The target, large ribosomal subunit protein uL6 from Synechococcus sp.: MSRIGRRPIALPAKVEIQIDGQHIAVKGPKGQLSRSLPPLITVQQNAQMLTVSRLNDSRPARQLHGLCRTLVANMVDGVSKGFERRLELVGVGYRAAIQGSKLVLNVGYSHPVEIPFPPGIQIAVEGNNIIVVSGTDKELVGNTAARIRAVRPPEPYKGKGIRYLGEQVRRKAGKSGKAKK

The starting design, a 70-residue minibinder: GYEEALLDSKNFVKNKLDAGEESDEEIVKSLFAFYKEWVEERGEDPLEIDTLEEARQLFIVLKGFYLLNQ

Backbone model:
């Protein structure tokens, strides 16, 4: 059973929630998010706490309960403090820049790779090698960061590519450890 | 954990449905493979999905949620 799905969600002081049947909207300092919940799931506010509940104990209801509790919690956190992921370019000549509303990556291909900002996502570059993806929607931030990394994932020898900041990159020995015949 | 596995599976299904390149059955098979890799990487099996049919049942739930929030 998902015990986490039953745990109340604390509402920060600057976050407001509006519950209208199965539709919820949260507003906070970083923006606003809304979502519709499936009929098997209910949300109730008591003081500064939200409780996500299921109507029955069927496997679909338990799955939806865990999913919806996590999504509502992420919505609250997103409009409150926001989400961000940081990526690092590793490699000589690898760099990133912002051009209008596009991220431009020079990561060893014959042409720059351009990635438009998804709606609700801000992308910034610090120096020329740190990419900061931010927004209120945790999943969209994560997916956008994953798309950027996928342009040139870290290679196993020198670790060249785009990695999450702090990512442990599995490495192979270089030429001194080359495979035997 | 359980809720992390659900969220990751939801995102996987959403991305496949958004791409529109695979049939529902193809996505079910991919979801099953995705979840088995998820289990291997994390060393836990919180959703207890051991068969393709169990993956199909999860897919039905996640597609329903996807369509609700289109």
């Amino acid at each position: 059973m998902s015990r986490i799905g039953r745990r109340p969600i604390a509402l920060p002081a600057k976050v407001e929630i509006q519950i209208d049947g199965q539709h919820i909207a949260v507003k906070g300092p970083k923006g606003q998010l809304s979502r519709s919940l499936p009929p098997l799931i209910t949300v109730q506010q008591n003081a500064q706490m939200l409780t996500v509940s299921r109507l029955n104990d069927s496997r679909p209801a338990r799955q939806l309960h865990g999913l919806c509790r996590t999504l509502v919690a992420n919505m609250v956190d997103g409009v409150s403090k926001g989400f961000e992921r940081r990526l690092e370019l590793v490699g000589v000549g690898y760099r990133a820049a912002i051009q209008g509303s596009k991220l431009v990556l020079n990561v060893g291909y014959s042409h720059p790779v351009e990635i438009p900002f998804p709606p609700g996502i801000q992308i910034a570059v610090e120096g020329n090698n740190i990419i900061v993806v931010s927004g209120t929607d945790k999943e969209l931030v994560g997916n956008t960061a994953a798309r950027i990394r996928a342009v040139r994932p870290p290679e196993p020898y020198k670790g060249k590519g785009i990695r999450y900041l702090g990512e442990q990159v599995r490495r192979k020995a270089g030429k001194s450890g080359k495979a035997k015949k | 954990g359980y809720e992390e596995a659900l969220l990751d599976s939801k995102n996987f299904v959403k991305n496949k449905l958004d791409a529109g390149e695979e049939s529902d059955e193809e996505i079910v098979k991919s979801l099953f493979a995705f979840y088995k890799e998820w289990v291997e990487e994390r060393g836990e099996d919180p959703l207890e999905i051991d068969t393709l049919e169990e993956a199909r049942q999860l897919f039905i739930v996640l597609k329903g949620f996807y369509l609700l929030n289109q």

The site centred on a target helix carrying the nonpolar P60, L64, L67 and L71, along with R59, Q63, G66 and T70. Target residues R35 to P38 and E139 bordered it. The binder covered this surface with helices 1 and 3, while a loop reached target R59. All structures and outcomes here were computed, and none was measured.

Trial 1 swapped L6->S in binder helix 1, where leucine lay against target Q63 and G66. The predicted effect was reduced engagement relative to the starting design. Serine only grazed target L67, and binder L47 and E54 lost their bonds to target R59. A small polar side chain probably left this patch underfilled.

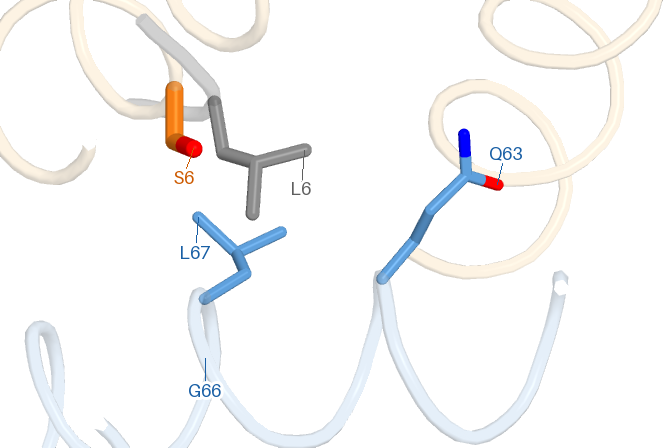
L6->S, with the old side chain gray, the new one orange, and target Q63, G66 and L67 blue. Here and below, any dashes link polar atoms that lie close in one sampled model; the text goes by what most predictions agree on, which may be fewer bonds.

Trial 2 combined K10->Q, L58->Y and L62->I. Binder K10 touched target L67 and L71 and paired with E139, close to the positive R35; in helix 3, L58 and L62 skimmed target Q63 and L67, respectively. Together the swaps produced far looser predicted binding. No reliable pose emerged, and no single swap could be blamed.

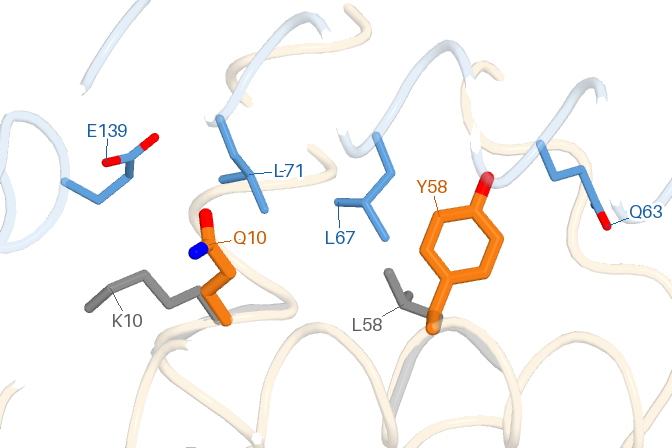
K10->Q and L58->Y near target Q63, L67, L71 and E139, with the old binder overlaid on the new pose.

Trial 3 made Y2->E at the start of helix 1, where tyrosine brushed target R62 and Q63. The complex was expected to form about as readily as before. Binder E2 and E3 gained salt bridges to target R3 and R6, perhaps too exposed to water to add much. The swap was not kept.

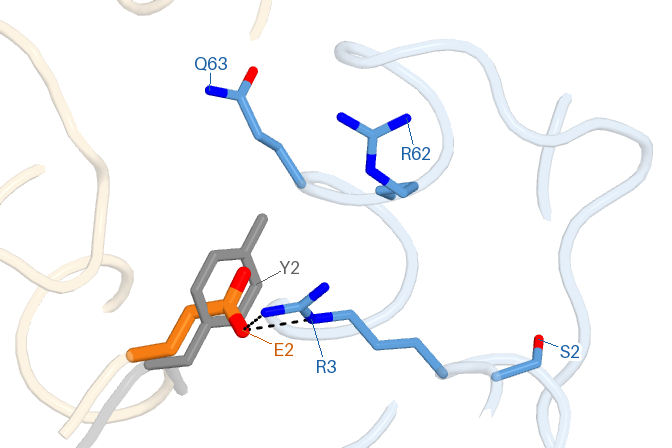
Y2->E with target S2, R3, R62 and Q63.

Trial 4 tried L6->Y, again replacing the leucine over target Q63 and G66. The variant was predicted to be a far weaker binder and could not be placed with confidence. Glycine lets a neighbour approach closely, so there may have been room for leucine but not for a ring.

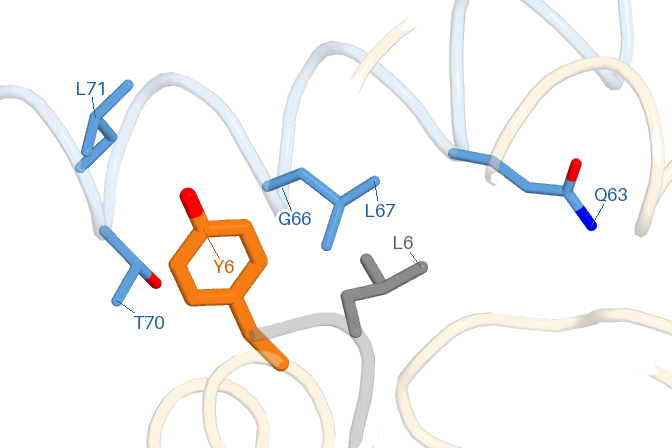
L6->Y with target Q63, G66, L67, T70 and L71.

Trial 5 made Y2->L, removing the tyrosine at the fringe of target R62 and Q63. Modelled engagement was comparable to the start, which remained the best design so far. Leucine found no lasting partner, although binder E3 paired with target R69. Position 2 apparently contributed little here.

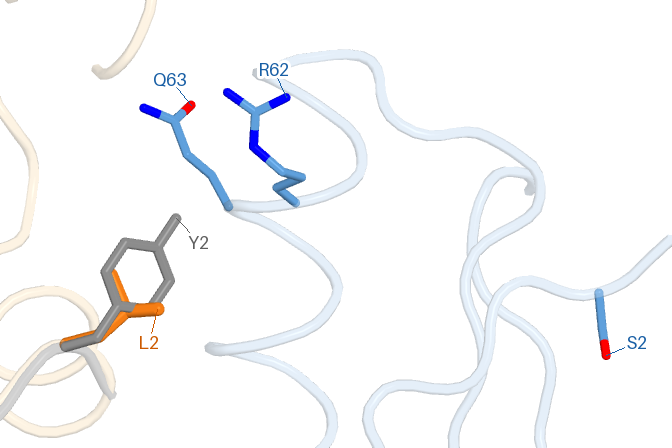
Y2->L with target S2, R62 and Q63.

Trial 6 combined E3->F, V61->Y and L68->M. Binder E3 hydrogen-bonded to target T70; in helix 3, V61 sat on target P60 and L64, and L68 on target S36, L37 and P38. The swaps gave much looser predicted binding, with no dependable pose. Crowding at position 61 or the lost hydrogen bond were plausible causes, but neither was isolated.

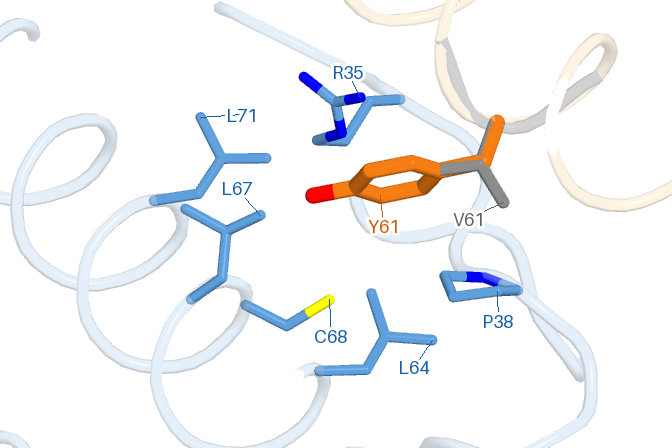
V61->Y near target P38, L64, L67 and L71, with the old binder overlaid on the new pose.

Trial 7 joined L6->Y, V61->I and L68->M, changing the residues over target Q63 and G66, P60 and L64, and S36 to P38, respectively. The complex was expected to form far less readily, and its geometry was uncertain. L6->Y had done similar damage alone, so the two milder swaps could not be judged.

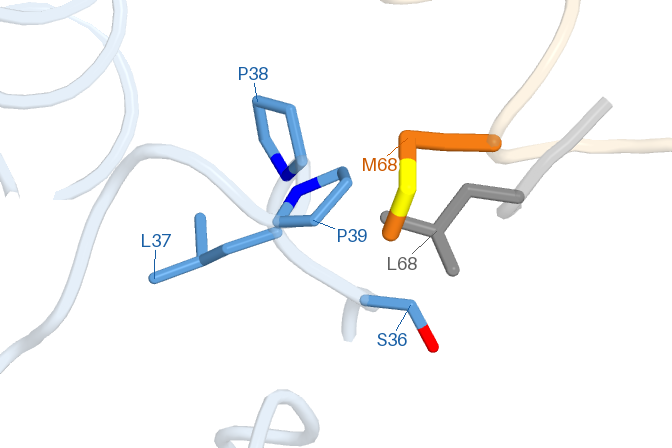
L68->M with target S36, L37, P38 and P39.

Trial 8 made only L68->Y, where leucine rested along target S36 to P38. This variant was modelled as a much weaker binder, without a convincing pose. That strand and loop probably accommodated leucine better than a long, rigid ring with a polar tip.

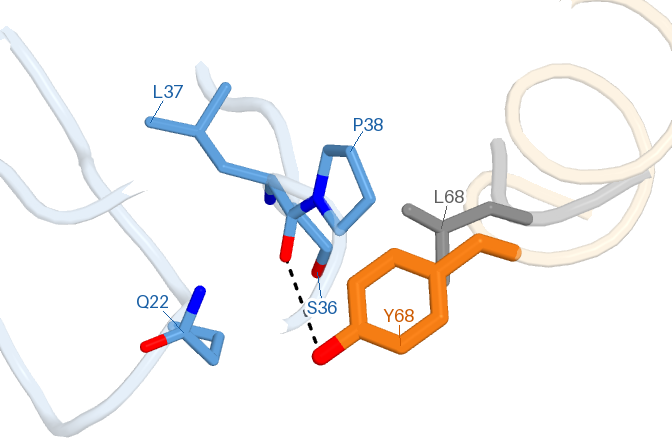
L68->Y with target Q22, S36, L37 and P38.

Trial 9 combined K10->M, N15->Q and L47->D. Binder K10 lay on target L67 and L71 near R35 and E139, N15 grazed target N143, and loop residue L47 made a backbone hydrogen bond to target R59. Predicted engagement improved, and all three swaps were carried forward. M10 rested on target L67, Q15 still only grazed N143, and D47 had no stable partner, while binder L58 settled against target Q63. Removing a positive charge from a nonpolar patch beside target R35 may have outweighed the lost salt bridge, though that swap was not tested alone.

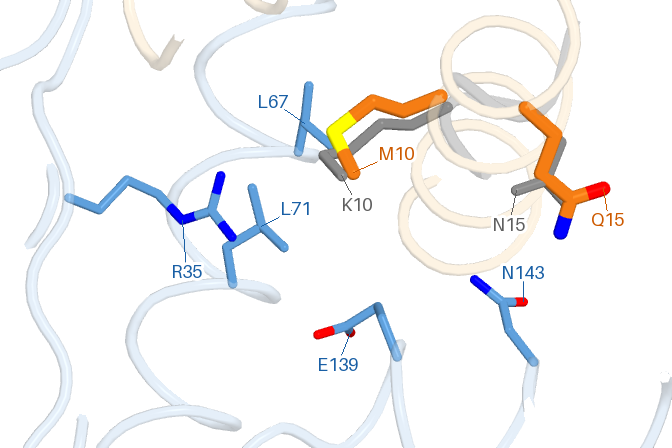
K10->M and N15->Q with target R35, L67, L71, E139 and N143.

Trial 10 made M10->F, I49->Q and V61->F. Binder M10 touched target L67, loop residue I49 skimmed target R59, and V61 covered target P60 and L64. Compared with the best design so far, the set produced far looser predicted binding. No trustworthy pose remained. As in trial 6, a ring at position 61 was a suspect, but an unproven one.

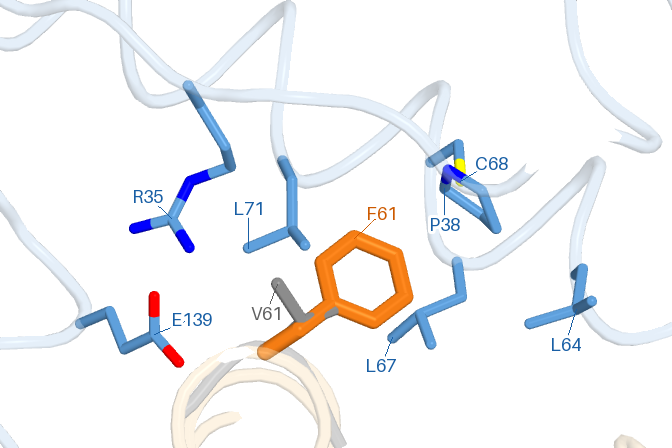
V61->F near target P38, L64, L67 and L71, with the old binder overlaid on the new pose.

Trial 11 repeated Y2->E on the newer design, where tyrosine still brushed target R62 and Q63. The complex was expected to form about as readily, and the swap was dropped. Glutamate held no steady contact, so the salt bridge in trial 3 was probably incidental. Binder L6, L7 and L58 lost some packing at no evident cost.

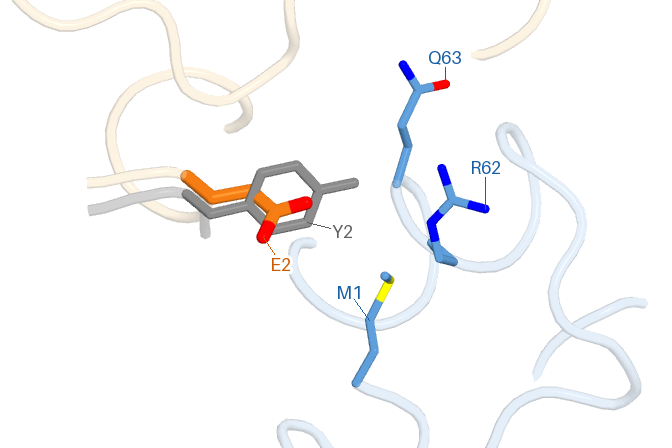
Y2->E with target M1, R62 and Q63.

Trial 12 swapped R42->H in helix 2, where arginine had no consistent target partner. The variant was predicted to be an equivalent binder and was set aside. Histidine and its neighbours picked up contacts with the target's lysine-rich tail, which was perhaps too mobile to offer much grip.

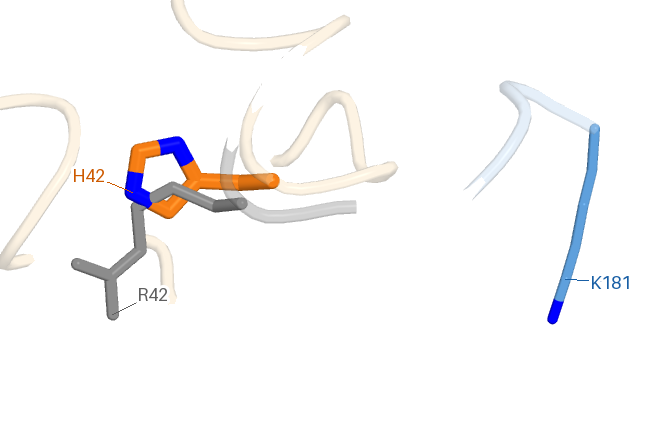
R42->H with target K181.

Trial 13 made M10->Y, replacing the methionine on target L67. The computed effect was improved engagement, making this the best design so far. Tyrosine also lay on target L67, binder L6 shifted from target G66 to L67, and binder D47 met target Q63. The broad ring likely covered the leucine more fully. This also suggested that a ring at position 10 had not been the problem in trial 10.

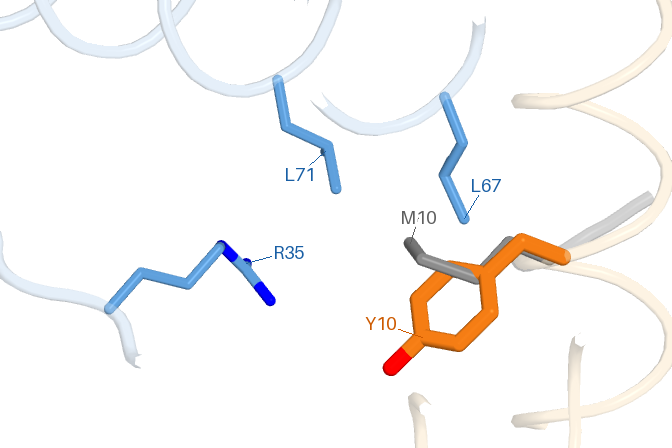
M10->Y with target R35, L67 and L71.

Trial 14 tried N11->A in helix 1, where asparagine leaned on target E139. It produced equivalent predicted binding and was not retained. Alanine lost that contact, while binder Y2 and E4 gained others at target R3 and K180. The asparagine's contribution seemed small or easily offset.

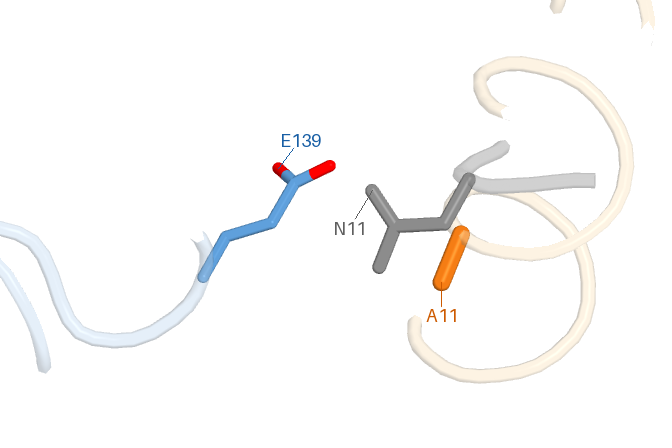
N11->A with target E139.

Trial 15 made Q15->A, shortening the glutamine that just reached target N143. The complex was expected to form about as readily, so Q15 stayed. Alanine had no lasting contact, suggesting that this side chain mattered little.

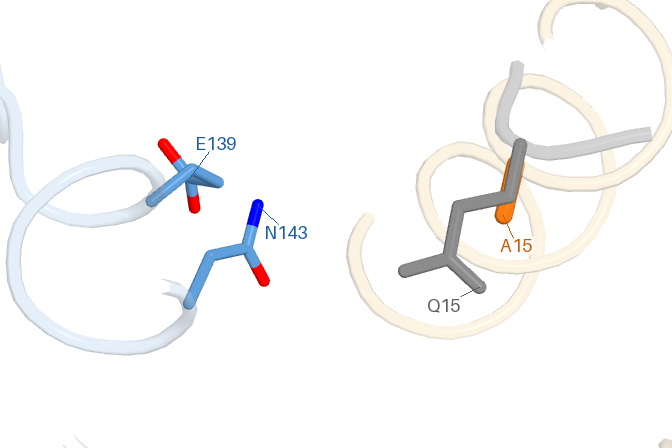
Q15->A with target E139 and N143.

Trial 16 combined Y2->E, R42->N and V61->L. Binder Y2 now hydrogen-bonded to the backbone of target R62 and Q63, R42 had no steady partner, and V61 sat on target P60 and L64. Set against the best design so far, the variant was a weaker predicted binder. L61 kept valine's partners and added target Q63, but E2 only grazed target R62, and binder D47 lost its hydrogen bond to target Q63. Leucine may have crowded that glutamine, or Y2 may have become useful in this design.

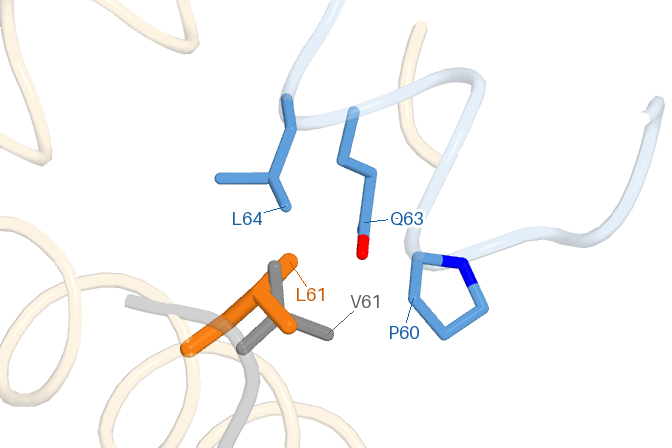
V61->L with target P60, Q63 and L64.

Trial 17 joined N11->K, D47->Q and F65->Q. Binder N11 touched target E139, D47 hydrogen-bonded to target R59 and Q63, and F65 in helix 3 nestled among target R35, P38, L64, L67, C68 and L71. Predicted engagement fell sharply, leaving no credible pose. Losing the ring from that largely nonpolar pocket was the likeliest cause, although the other swaps could have contributed.

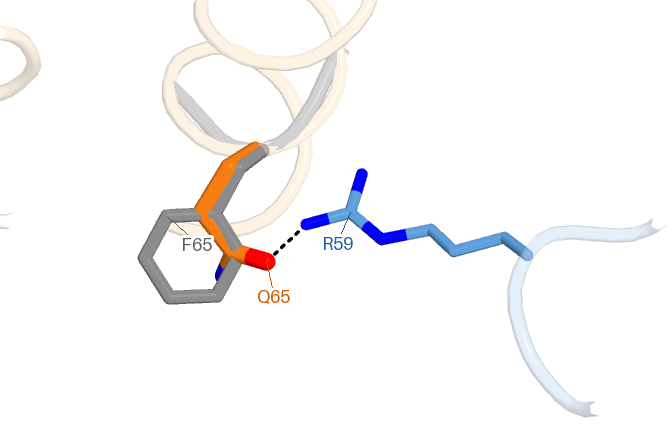
F65->Q and target R59, with the old binder overlaid on the new pose.

Trial 18 swapped N69->Q at the end of helix 3, where asparagine touched target S36 and hydrogen-bonded to its backbone. It produced slightly tighter predicted binding and was kept. Glutamine preserved the hydrogen bond but not the packing, so the contacts did not explain the small gain.

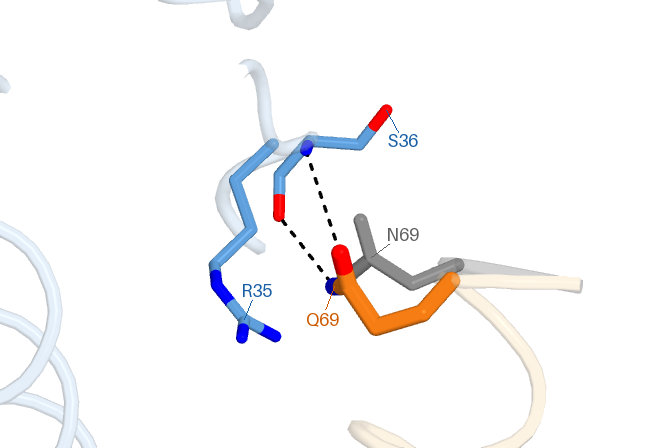
N69->Q with target R35 and S36.

The best design overall carried K10->Y, N15->Q, L47->D and N69->Q, and was predicted to bind far better than the start, with a confidently modelled interface: GYEEALLDSYNFVKQKLDAGEESDEEIVKSLFAFYKEWVEERGEDPDEIDTLEEARQLFIVLKGFYLLQQ

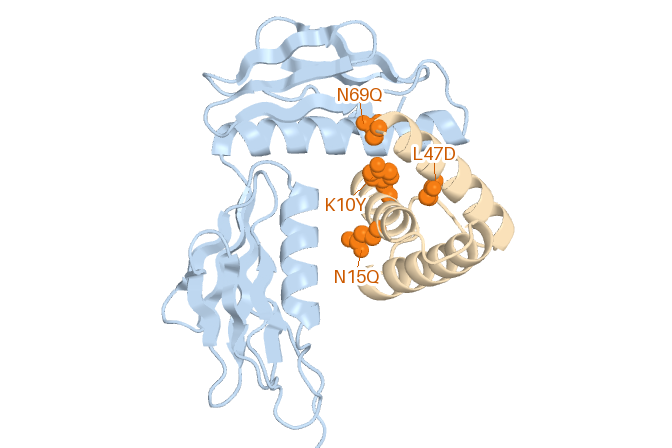
The final complex, with the target pale blue, the binder pale orange and the changed side chains as orange spheres.

The predictions favored a closely fitted nonpolar face over target P60, L64, L67 and L71. On the binder, that meant an aromatic F65 in the central pocket, a compact V61, and leucines at positions 6, 7 and 68. Position 10 did best with a large uncharged side chain on target L67, tyrosine ahead of methionine. Around this core, the best model kept polar links from binder D47, E48 and E54 to target R59, from D47 to target Q63, and from an amide at position 69 to the backbone of target S36. Binder L7, E48 and E54 were never varied, so their roles rested on contacts alone.

The predictions disfavored serine or tyrosine at binder position 6 and tyrosine at 68. They also went against enlarging V61 or making F65 polar, though only in combined swaps. Single swaps at positions 2, 11, 15 and 42 changed little, and extra contacts with the target's chain ends brought no predicted gain.